Nanobody variants against an ABM domain-containing protein from Actinomycetes

The nanobody covered a surface of its target, an ABM domain-containing protein from Actinomycetes, where a helical stretch bearing acidic and nonpolar side chains lay beside an aromatic patch and a strand.

Target sequence: MSVYTLGIWLVKPGRENDFVQLWRDMARKSQEDFPGAKAVLMHDRDVPNRFISTGPWESLEQVELWRASSAFTQGYDAMRELLEHFEPHTLDEAVTIG

Starting nanobody, numbered sequentially along the chain: EVQLVESGGGLVQPGRSLTLSCAASGFTVSKYLMGWYRQAPGKQRELVAAIRSSLTNYADSVKGRFTISRDNAKNSIYLQMNSLRPEDTALYYCAKLDWGKYPPVGDLFYPYWGQGTQVTVSS

This is the structural model for those sequences.
């Protein structure tokens, strides 16, 4: 079963475009260090300044290493001044349909 | 009791090498995310290298020059530092990183730190 990361990002109003660009930079850097990593950043249609990111990983150990990596920590440090709130999760797959 | 003891720092000339050691007790290093961090005067502590299982990750500034390794029999991790530069001057810390829960907003980790070992690269 796959391991997933999920992030809930509440962005300061008016800073959404800056946030999206910084998130993309972090994701691209993360792919350099963790080839094959995939993720999507989704914009909440109901809450204009909320974004949700998710992606699968090969193992919990890979997620642990990634969260400590400079790709993630420097990316987060760059984004944190744009955020009202960040809520990270590490999830196991419970059920898969399809 | 978790303890981390760093050693191997010193004063070296640019271009030389050093090996840092971190002896751990109170836990098994192979079961945890372990890392080397450094802090230069007036700067924030930054990740240098991390190891988990067979996976490693390095800061861009040290890729190709530094190598993290683990010796499970000695319950230790190491940092081989080659081609040292003045900008590598810092207090280097061994860290045990506890995962599973995120800290309050603003902190992503609650690492256990050693006391650090000073590396000074100067001509």
């Amino acid at each position: 079963m796959s391991v997933y990361t999920l992030g809930i990002w509440l962005v300061k109003p008016g800073r959404e475009n800056d946030f999206v660009q910084l998130w993309r930079d972090m994701a691209r850097k993360s792919q350099e260090d963790f080839p094959g990593a995939k993720a999507v950043l989704m914009h909440d249609r109901d809450v204009p300044n909320r974004f949700i990111s998710t992606g699968p990983w090969e193992s919990l150990e890979q997620v642990e290493l990634w969260r400590a990596s400079s790709a993630f920590t420097q990316g987060y440090d760059a984004m944190r001044e744009l955020l009202e709130h960040f809520e990270p999760h590490t999830l196991d797959e419970a059920v898969t349909i399809g | 009791e978790v303890q981390l003891v760093e050693s191997g720092g010193g004063l070296v000339q640019p271009g030389r090498s050093l090996t840092l050691s971190c002896a751990a007790s109170g836990f098994t290093v192979s079961k945890y995310l372990m890392g080397w961090y450094r802090q230069a005067p007036g700067k924030q502590r930054e990740l240098v290298a991390a190891i988990r299982s067979s996976l490693t990750n390095y800061a861009d500034s040290v890729k190709g020059r530094f190598t993290i390794s683990r010796d499970n029999a000695k319950n230790s991790i190491y940092l081989q530092m080659n081609s040292l530069r003045p900008e590598d001057t810092a207090l280097y810390y061994c860290a045990k990183l506890d995962w599973g829960k995120y800290p309050p907003v603003g902190d992503l980790f609650y690492p256990y730190w050693g006391q650090g070992t000073q590396v000074t690269v100067s001509s």

All structures and effects came from comparing computed models, and none was measured. At the start, binder Leu33 in CDR1 and Arg52, Leu55 and Asn57 in CDR2 lay along the target from Glu61 to Ser69. In CDR3, binder Trp99 and Phe109 met target Arg67, while binder Leu108 rested on the aromatic patch. Each trial was compared with the baseline, the best design up to that point.

Trial 1. A50Y — predicted effect: strongly unfavorable for binding. Binder Ala50, in CDR2, had only grazed target Leu65, and with tyrosine there the nanobody could not be placed reliably on the target. The likely reason was a lack of room for a large ring where a methyl group had fitted.

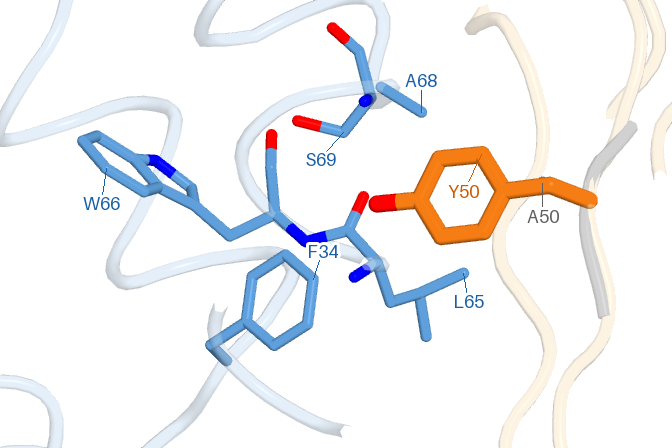
A50Y laid onto the baseline pose near target Phe34, Leu65 and Trp66, with the old side chain gray, the new one orange and target residues blue. The close-ups each come from a single predicted structure, whose polar contacts are dashed; the discussion ignores those that don't recur across predictions.

Trial 2. The L33G, R52L, W99R variant was set against the baseline, and its predicted binding was far inferior. Binder Leu33 had leaned on target Glu64 and Leu65, binder Arg52 had formed a salt bridge with target Glu64, and binder Trp99 had covered target Arg67. The variant gave no dependable complex, and the loss could not be assigned to any one replacement.

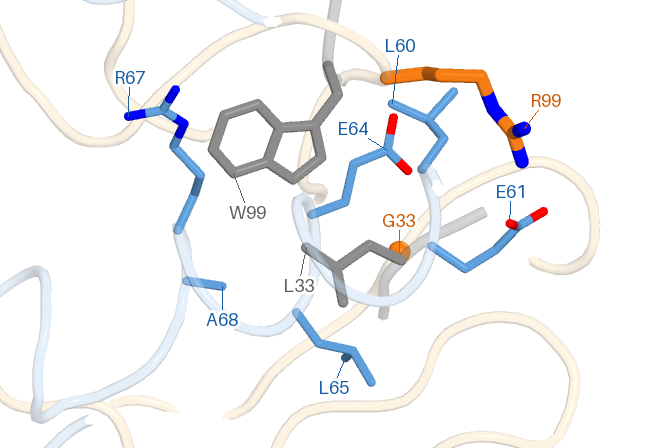
W99R and L33G beside target Glu61, Glu64, Leu65 and Arg67.

Trial 3. After L108F, the predicted affinity for the target was much higher. In CDR3, binder Leu108 had touched target Phe72, Tyr76 and Phe86, whereas the phenylalanine lay against target Arg67, Phe72 and Pro88. Binder Trp99 also reached target Val63, and binder Phe109 reached target Glu64, although a backbone hydrogen bond from binder Gly106 to target Arg80 was lost. A flat, nonpolar ring probably suited this site, since it can stack against arginine, proline and other rings. This variant became the baseline.

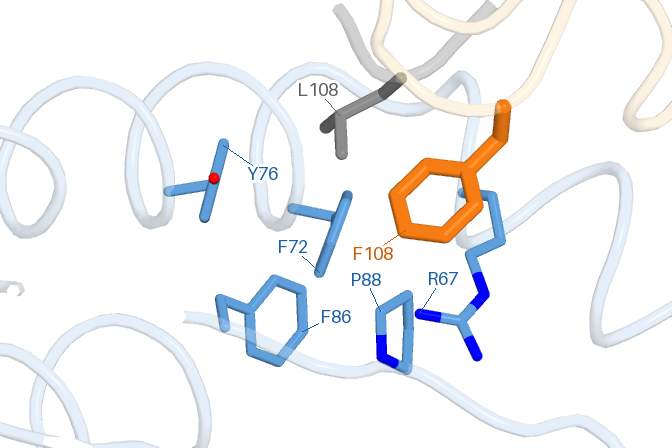
L108F among target Arg67, Phe72, Tyr76, Phe86 and Pro88.

Trial 4. L33Y, A50P and S53G — predicted effect: strongly unfavorable for binding. Binder Leu33 had sat against target Glu64 and Leu65, while binder Ala50 and Ser53 had made only glancing contact. No trustworthy arrangement emerged for the variant. Tyrosine may have crowded the helix, or proline and glycine may have disturbed the CDR2 backbone, but the trial did not separate these possibilities.

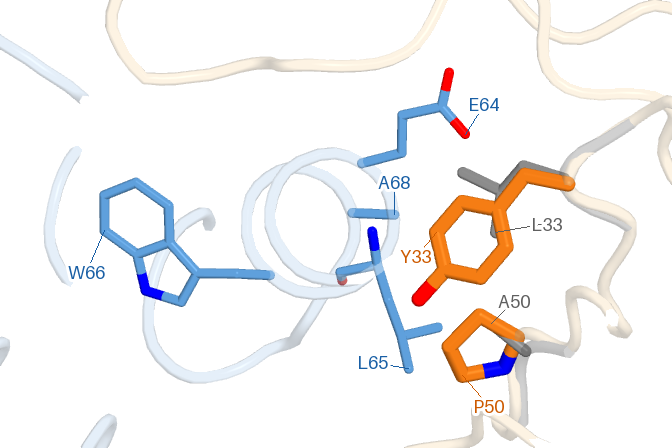
L33Y and A50P laid onto the baseline pose near target Glu64, Leu65, Trp66 and Ala68.

Trial 5. The F108M variant was compared with the baseline, and its modelled binding was inferior. Binder Phe108 had engaged target Arg67, Phe72 and Pro88, of which methionine kept only Phe72. Binder Phe109 also lost target Glu64. Hydrophobicity alone seemed insufficient, as the narrow, flexible chain did not cover what the ring had.

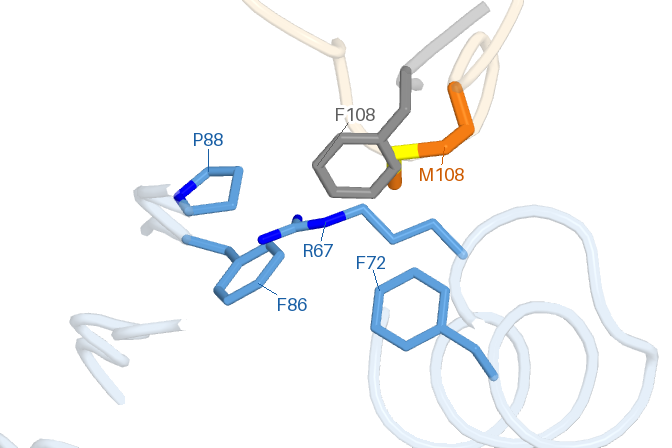
F108M beside target Arg67, Phe72, Phe86 and Pro88.

Trial 6. After R52S, L55F and F109L, the expected affinity was much lower. In the baseline, binder Arg52 had paired with both target Glu61 and Glu64, binder Leu55 had rested on target Glu61 and Gln62, and binder Phe109 had covered target Glu64, Arg67 and Ala68. The variant's position on the target was uncertain. Each replacement altered a contact with the helix, so any of them could have contributed.

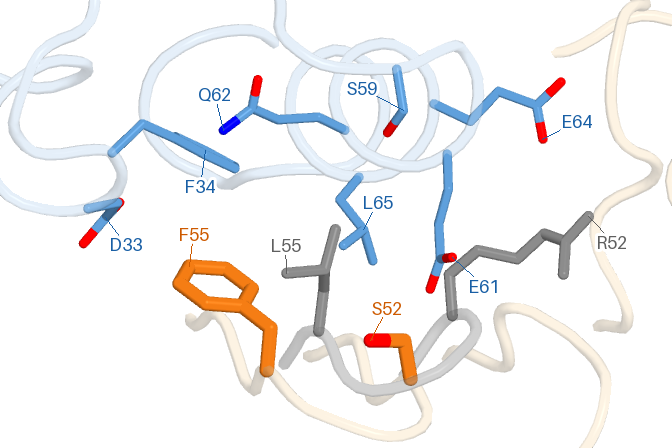
L55F and R52S near target Glu61, Gln62, Glu64 and Leu65.

Trial 7. A50W, R52N and W99R — computed effect: strongly unfavorable for binding. The replacements removed the binder arginine that paired with the target glutamates and the binder tryptophan that spanned target Val63, Glu64, Arg67 and Thr90. No reliable complex resulted. Given trial 1, a large ring at binder position 50 might have been enough to cause this, although it was not isolated here.

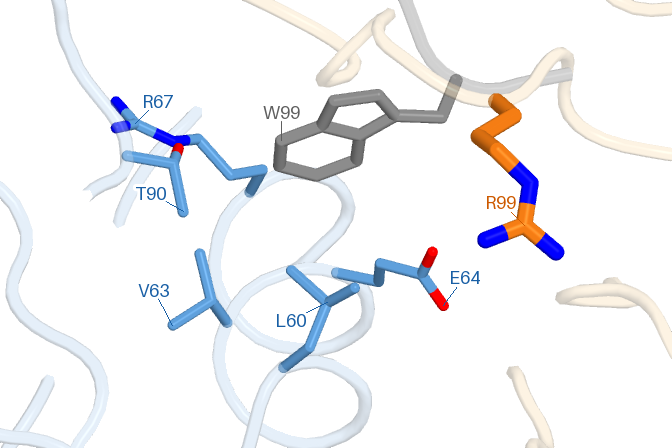
W99R laid onto the baseline pose near target Val63, Glu64, Arg67 and Thr90.

Trial 8. Set against the baseline, the I51N variant was far inferior in predicted binding. Both side chains at this CDR2 position only brushed target Leu65. Binder Arg52 lost its salt bridge to target Glu61, and binder Phe108 gained target Phe86, but these shifts did not explain so large a drop. Isoleucine here usually faces into the nanobody fold, so a polar replacement may have weakened the loop's support.

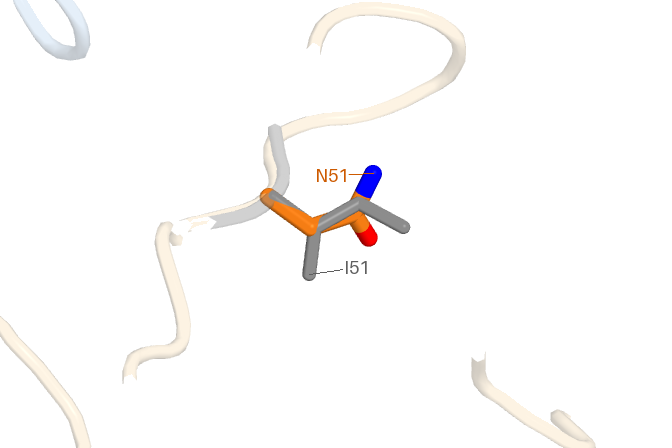
I51N in the binder, with no target residue close enough to be drawn.

Trial 9. After N57V, W99L and D107G, the predicted affinity was about the same. Binder Val57 gave up the asparagine's hydrogen bond to target Asp33 and instead nestled against target Asp33 and Phe34, while keeping Leu65 and Ser69. Binder Leu99 retained only target Glu64 from the tryptophan's footprint, and binder position 107 made no lasting contact in either form. The changes may have been individually mild or may have offset one another, and none was kept.

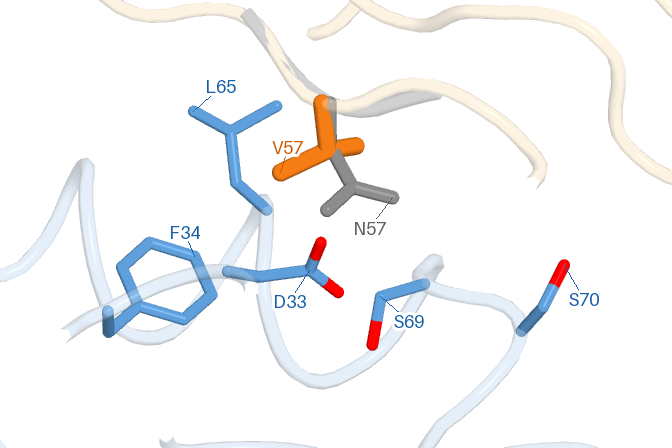
N57V beside target Asp33, Phe34, Leu65 and Ser69.

Trial 10. T56F — predicted effect: about neutral for binding. Binder Thr56, in CDR2, had skimmed target Leu65, and phenylalanine did no more. The added ring apparently had little target surface to bury, and the baseline stood.

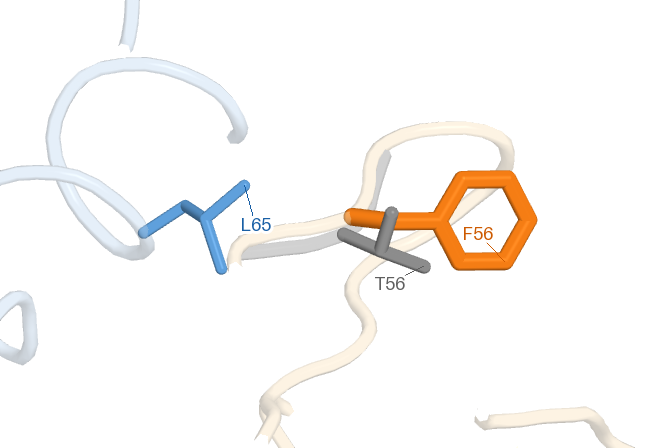
T56F near target Leu65.

Trial 11. The D107I variant was set against the baseline, and its computed binding was essentially indistinguishable. Binder Asp107, in CDR3, had made no persistent contact, whereas isoleucine reached target Arg67, Phe72, Tyr76, Phe86 and Pro88. Binder Phe108, however, lost target Pro88. The neighbors may have competed for one patch, which would explain why a broader set of contacts brought no net gain. Asp107 was retained.

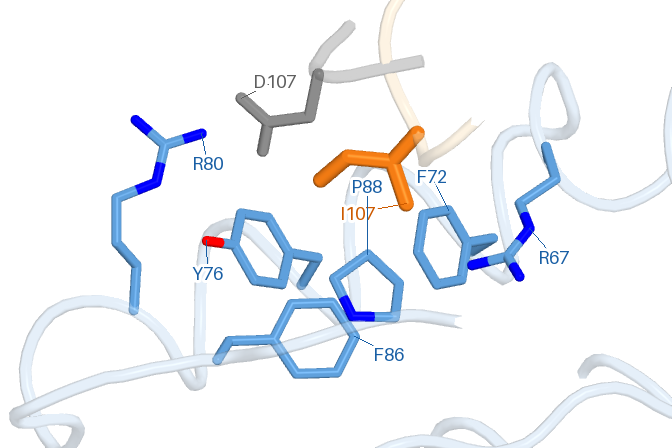
D107I among target Arg67, Phe72, Tyr76, Phe86 and Pro88.

Trial 12. After R52G, the modelled affinity was much lower. Binder Arg52 had lain against target Glu61 and formed salt bridges with it and Glu64, and the glycine variant had no well-defined placement. This single replacement showed that the position mattered. Glycine removed both charge and bulk while freeing the backbone, so the decisive property remained open.

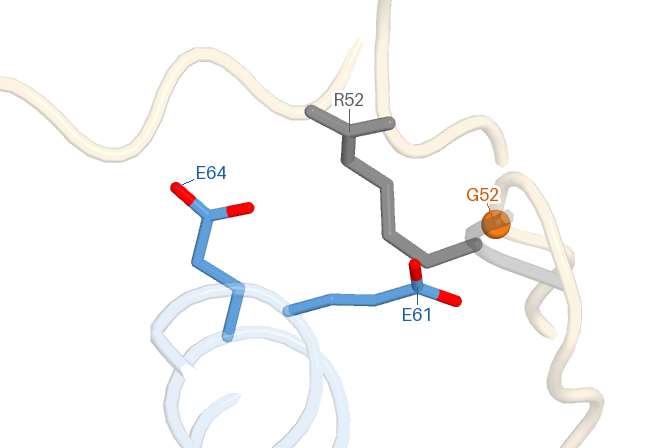
R52G opposite target Glu61 and Glu64.

Trial 13. Y32S, W99R and V105G — predicted effect: favorable for binding. None of the new residues held a steady contact, and binder position 99 gave up target Val63, Glu64, Arg67 and Thr90. The gains lay elsewhere in CDR3, where binder Pro103, Pro104 and Phe108 picked up target Pro88, His85 and Phe86, respectively. The loop seemed to have settled more closely against the strand, although no single replacement could be credited. All three entered the baseline, including W99R, which had been part of the unfavorable combinations in trials 2 and 7.

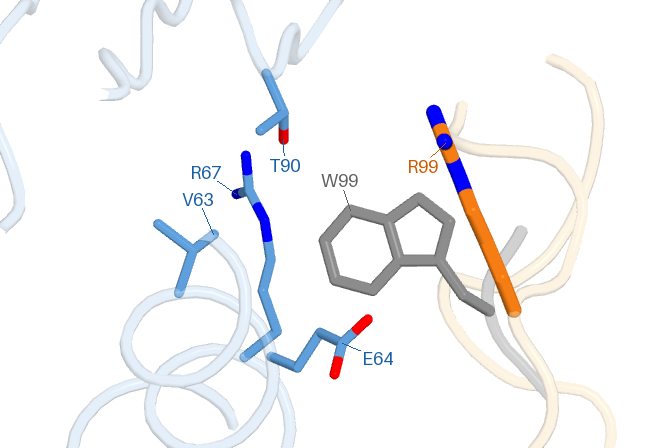
W99R near target Val63, Glu64, Arg67 and Thr90.

Trial 14. Compared with the new baseline, the F108H variant was far inferior in predicted binding. Binder Phe108 had fitted among target Arg67, Phe72, Phe86 and Pro88, but histidine held none of them. Binder Tyr102 and Pro103 also left target Pro88, and Tyr102 lost its hydrogen bond to target Thr90. Taken with leucine and methionine, the smaller, polar histidine suggested that this site preferred a side chain both aromatic and hydrophobic.

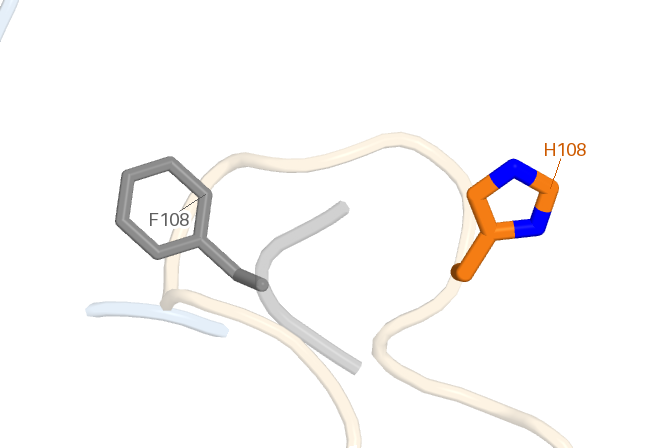
F108H with the old binder laid onto the new pose and no target residue close enough to be drawn.

Trial 15. After G100L, Y102D and Y110E, the expected affinity was about the same. Binder Tyr102 had touched target Pro88, His89 and Thr90, all of which aspartate lost, while binder positions 100 and 110 remained without steady contacts. The strand contacts gained in trial 13 also disappeared. In possible compensation, the backbone of binder Gly106 hydrogen-bonded to target Tyr76, and binder Asp107 formed a salt bridge with target Arg80. The baseline was unchanged.

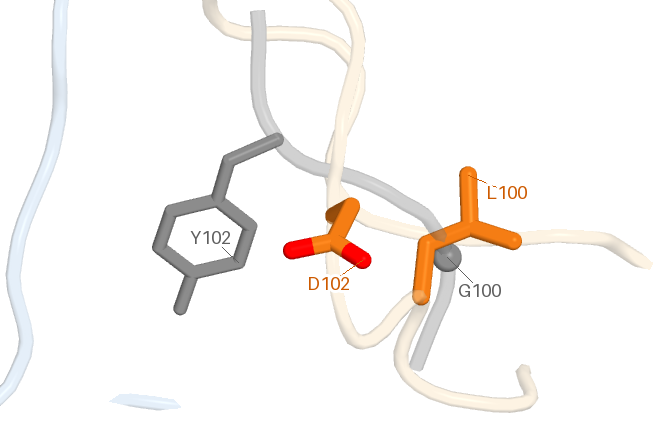
Y102D and G100L with the old binder laid onto the new pose and no target residue near enough to be drawn.

Trial 16. L55N — computed effect: unfavorable for binding. Binder Leu55 had pressed against target Glu61 and Gln62, whereas asparagine only grazed target Ser59, Gln62 and Leu65. A new contact between binder Ser53 and target Glu61 did not make up the difference. Leucine probably covered the nonpolar stems of those polar target side chains better than an amide could.

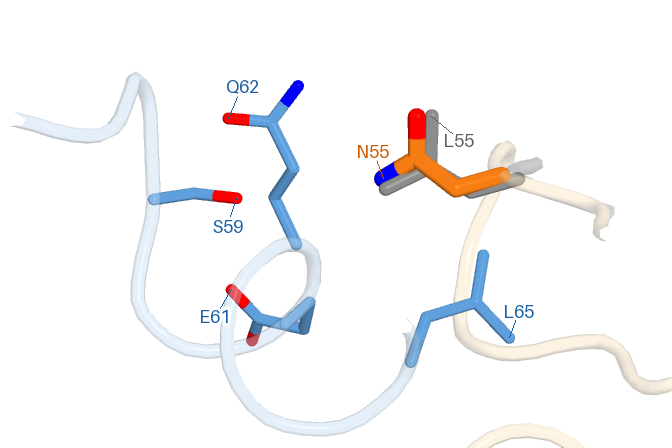
L55N beside target Ser59, Glu61, Gln62 and Leu65.

Trial 17. The R52Y variant was set against the baseline, and its predicted binding was about equal. Binder Tyr52 lacked the arginine's salt bridges but lay against the same target Glu61 and Glu64, and binder Ser53 also gained target Glu61. The contrast with glycine suggested that a large side chain covering these glutamates could substitute for charge pairing. Arg52 stayed in the baseline.

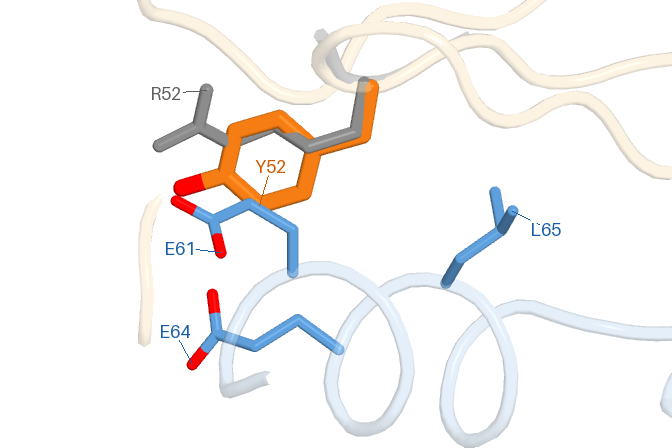
R52Y beside target Glu61, Glu64 and Leu65.

The best design overall was that of trial 13, which carried L108F together with Y32S, W99R and V105G. Its predicted binding was far better than that of the start, and its interface was modelled with confidence.

Final sequence: EVQLVESGGGLVQPGRSLTLSCAASGFTVSKSLMGWYRQAPGKQRELVAAIRSSLTNYADSVKGRFTISRDNAKNSIYLQMNSLRPEDTALYYCAKLDRGKYPPGGDFFYPYWGQGTQVTVSS

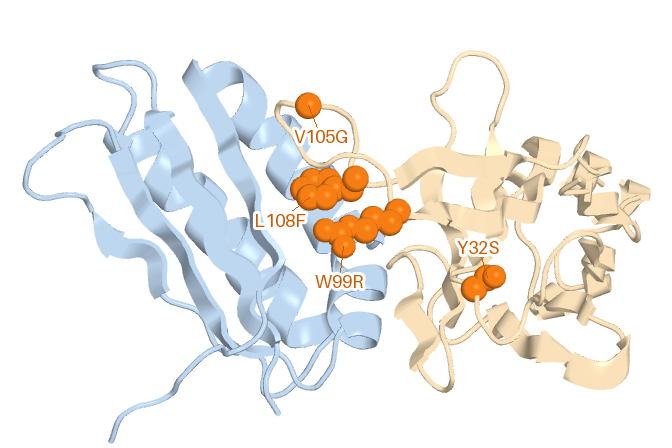
The whole final complex, with the target pale blue, the binder pale orange and the side chains that differ from the start as orange spheres.

For this target, the predictions favored a hydrophobic aromatic ring at binder position 108, seated among target Arg67, Phe72, Phe86 and Pro88. Phenylalanine outranked leucine, methionine and histidine there. Around it, binder Tyr102, Pro103 and Pro104 lined the target strand, although another set of CDR3 contacts did about as well. Along the target helix, the predictions favored a large side chain at binder position 52, either arginine or tyrosine, over target Glu61 and Glu64, and a nonpolar leucine at binder position 55. Binder Leu33 and Phe109 also covered the helix, but were changed only in combinations, so their individual importance remained uncertain.

In the binder, the predictions argued against bulk at position 50, glycine at 52, and the polar replacements tried at 51, 55 and 108. Added hydrophobic surface at 56 or 107 brought no predicted gain.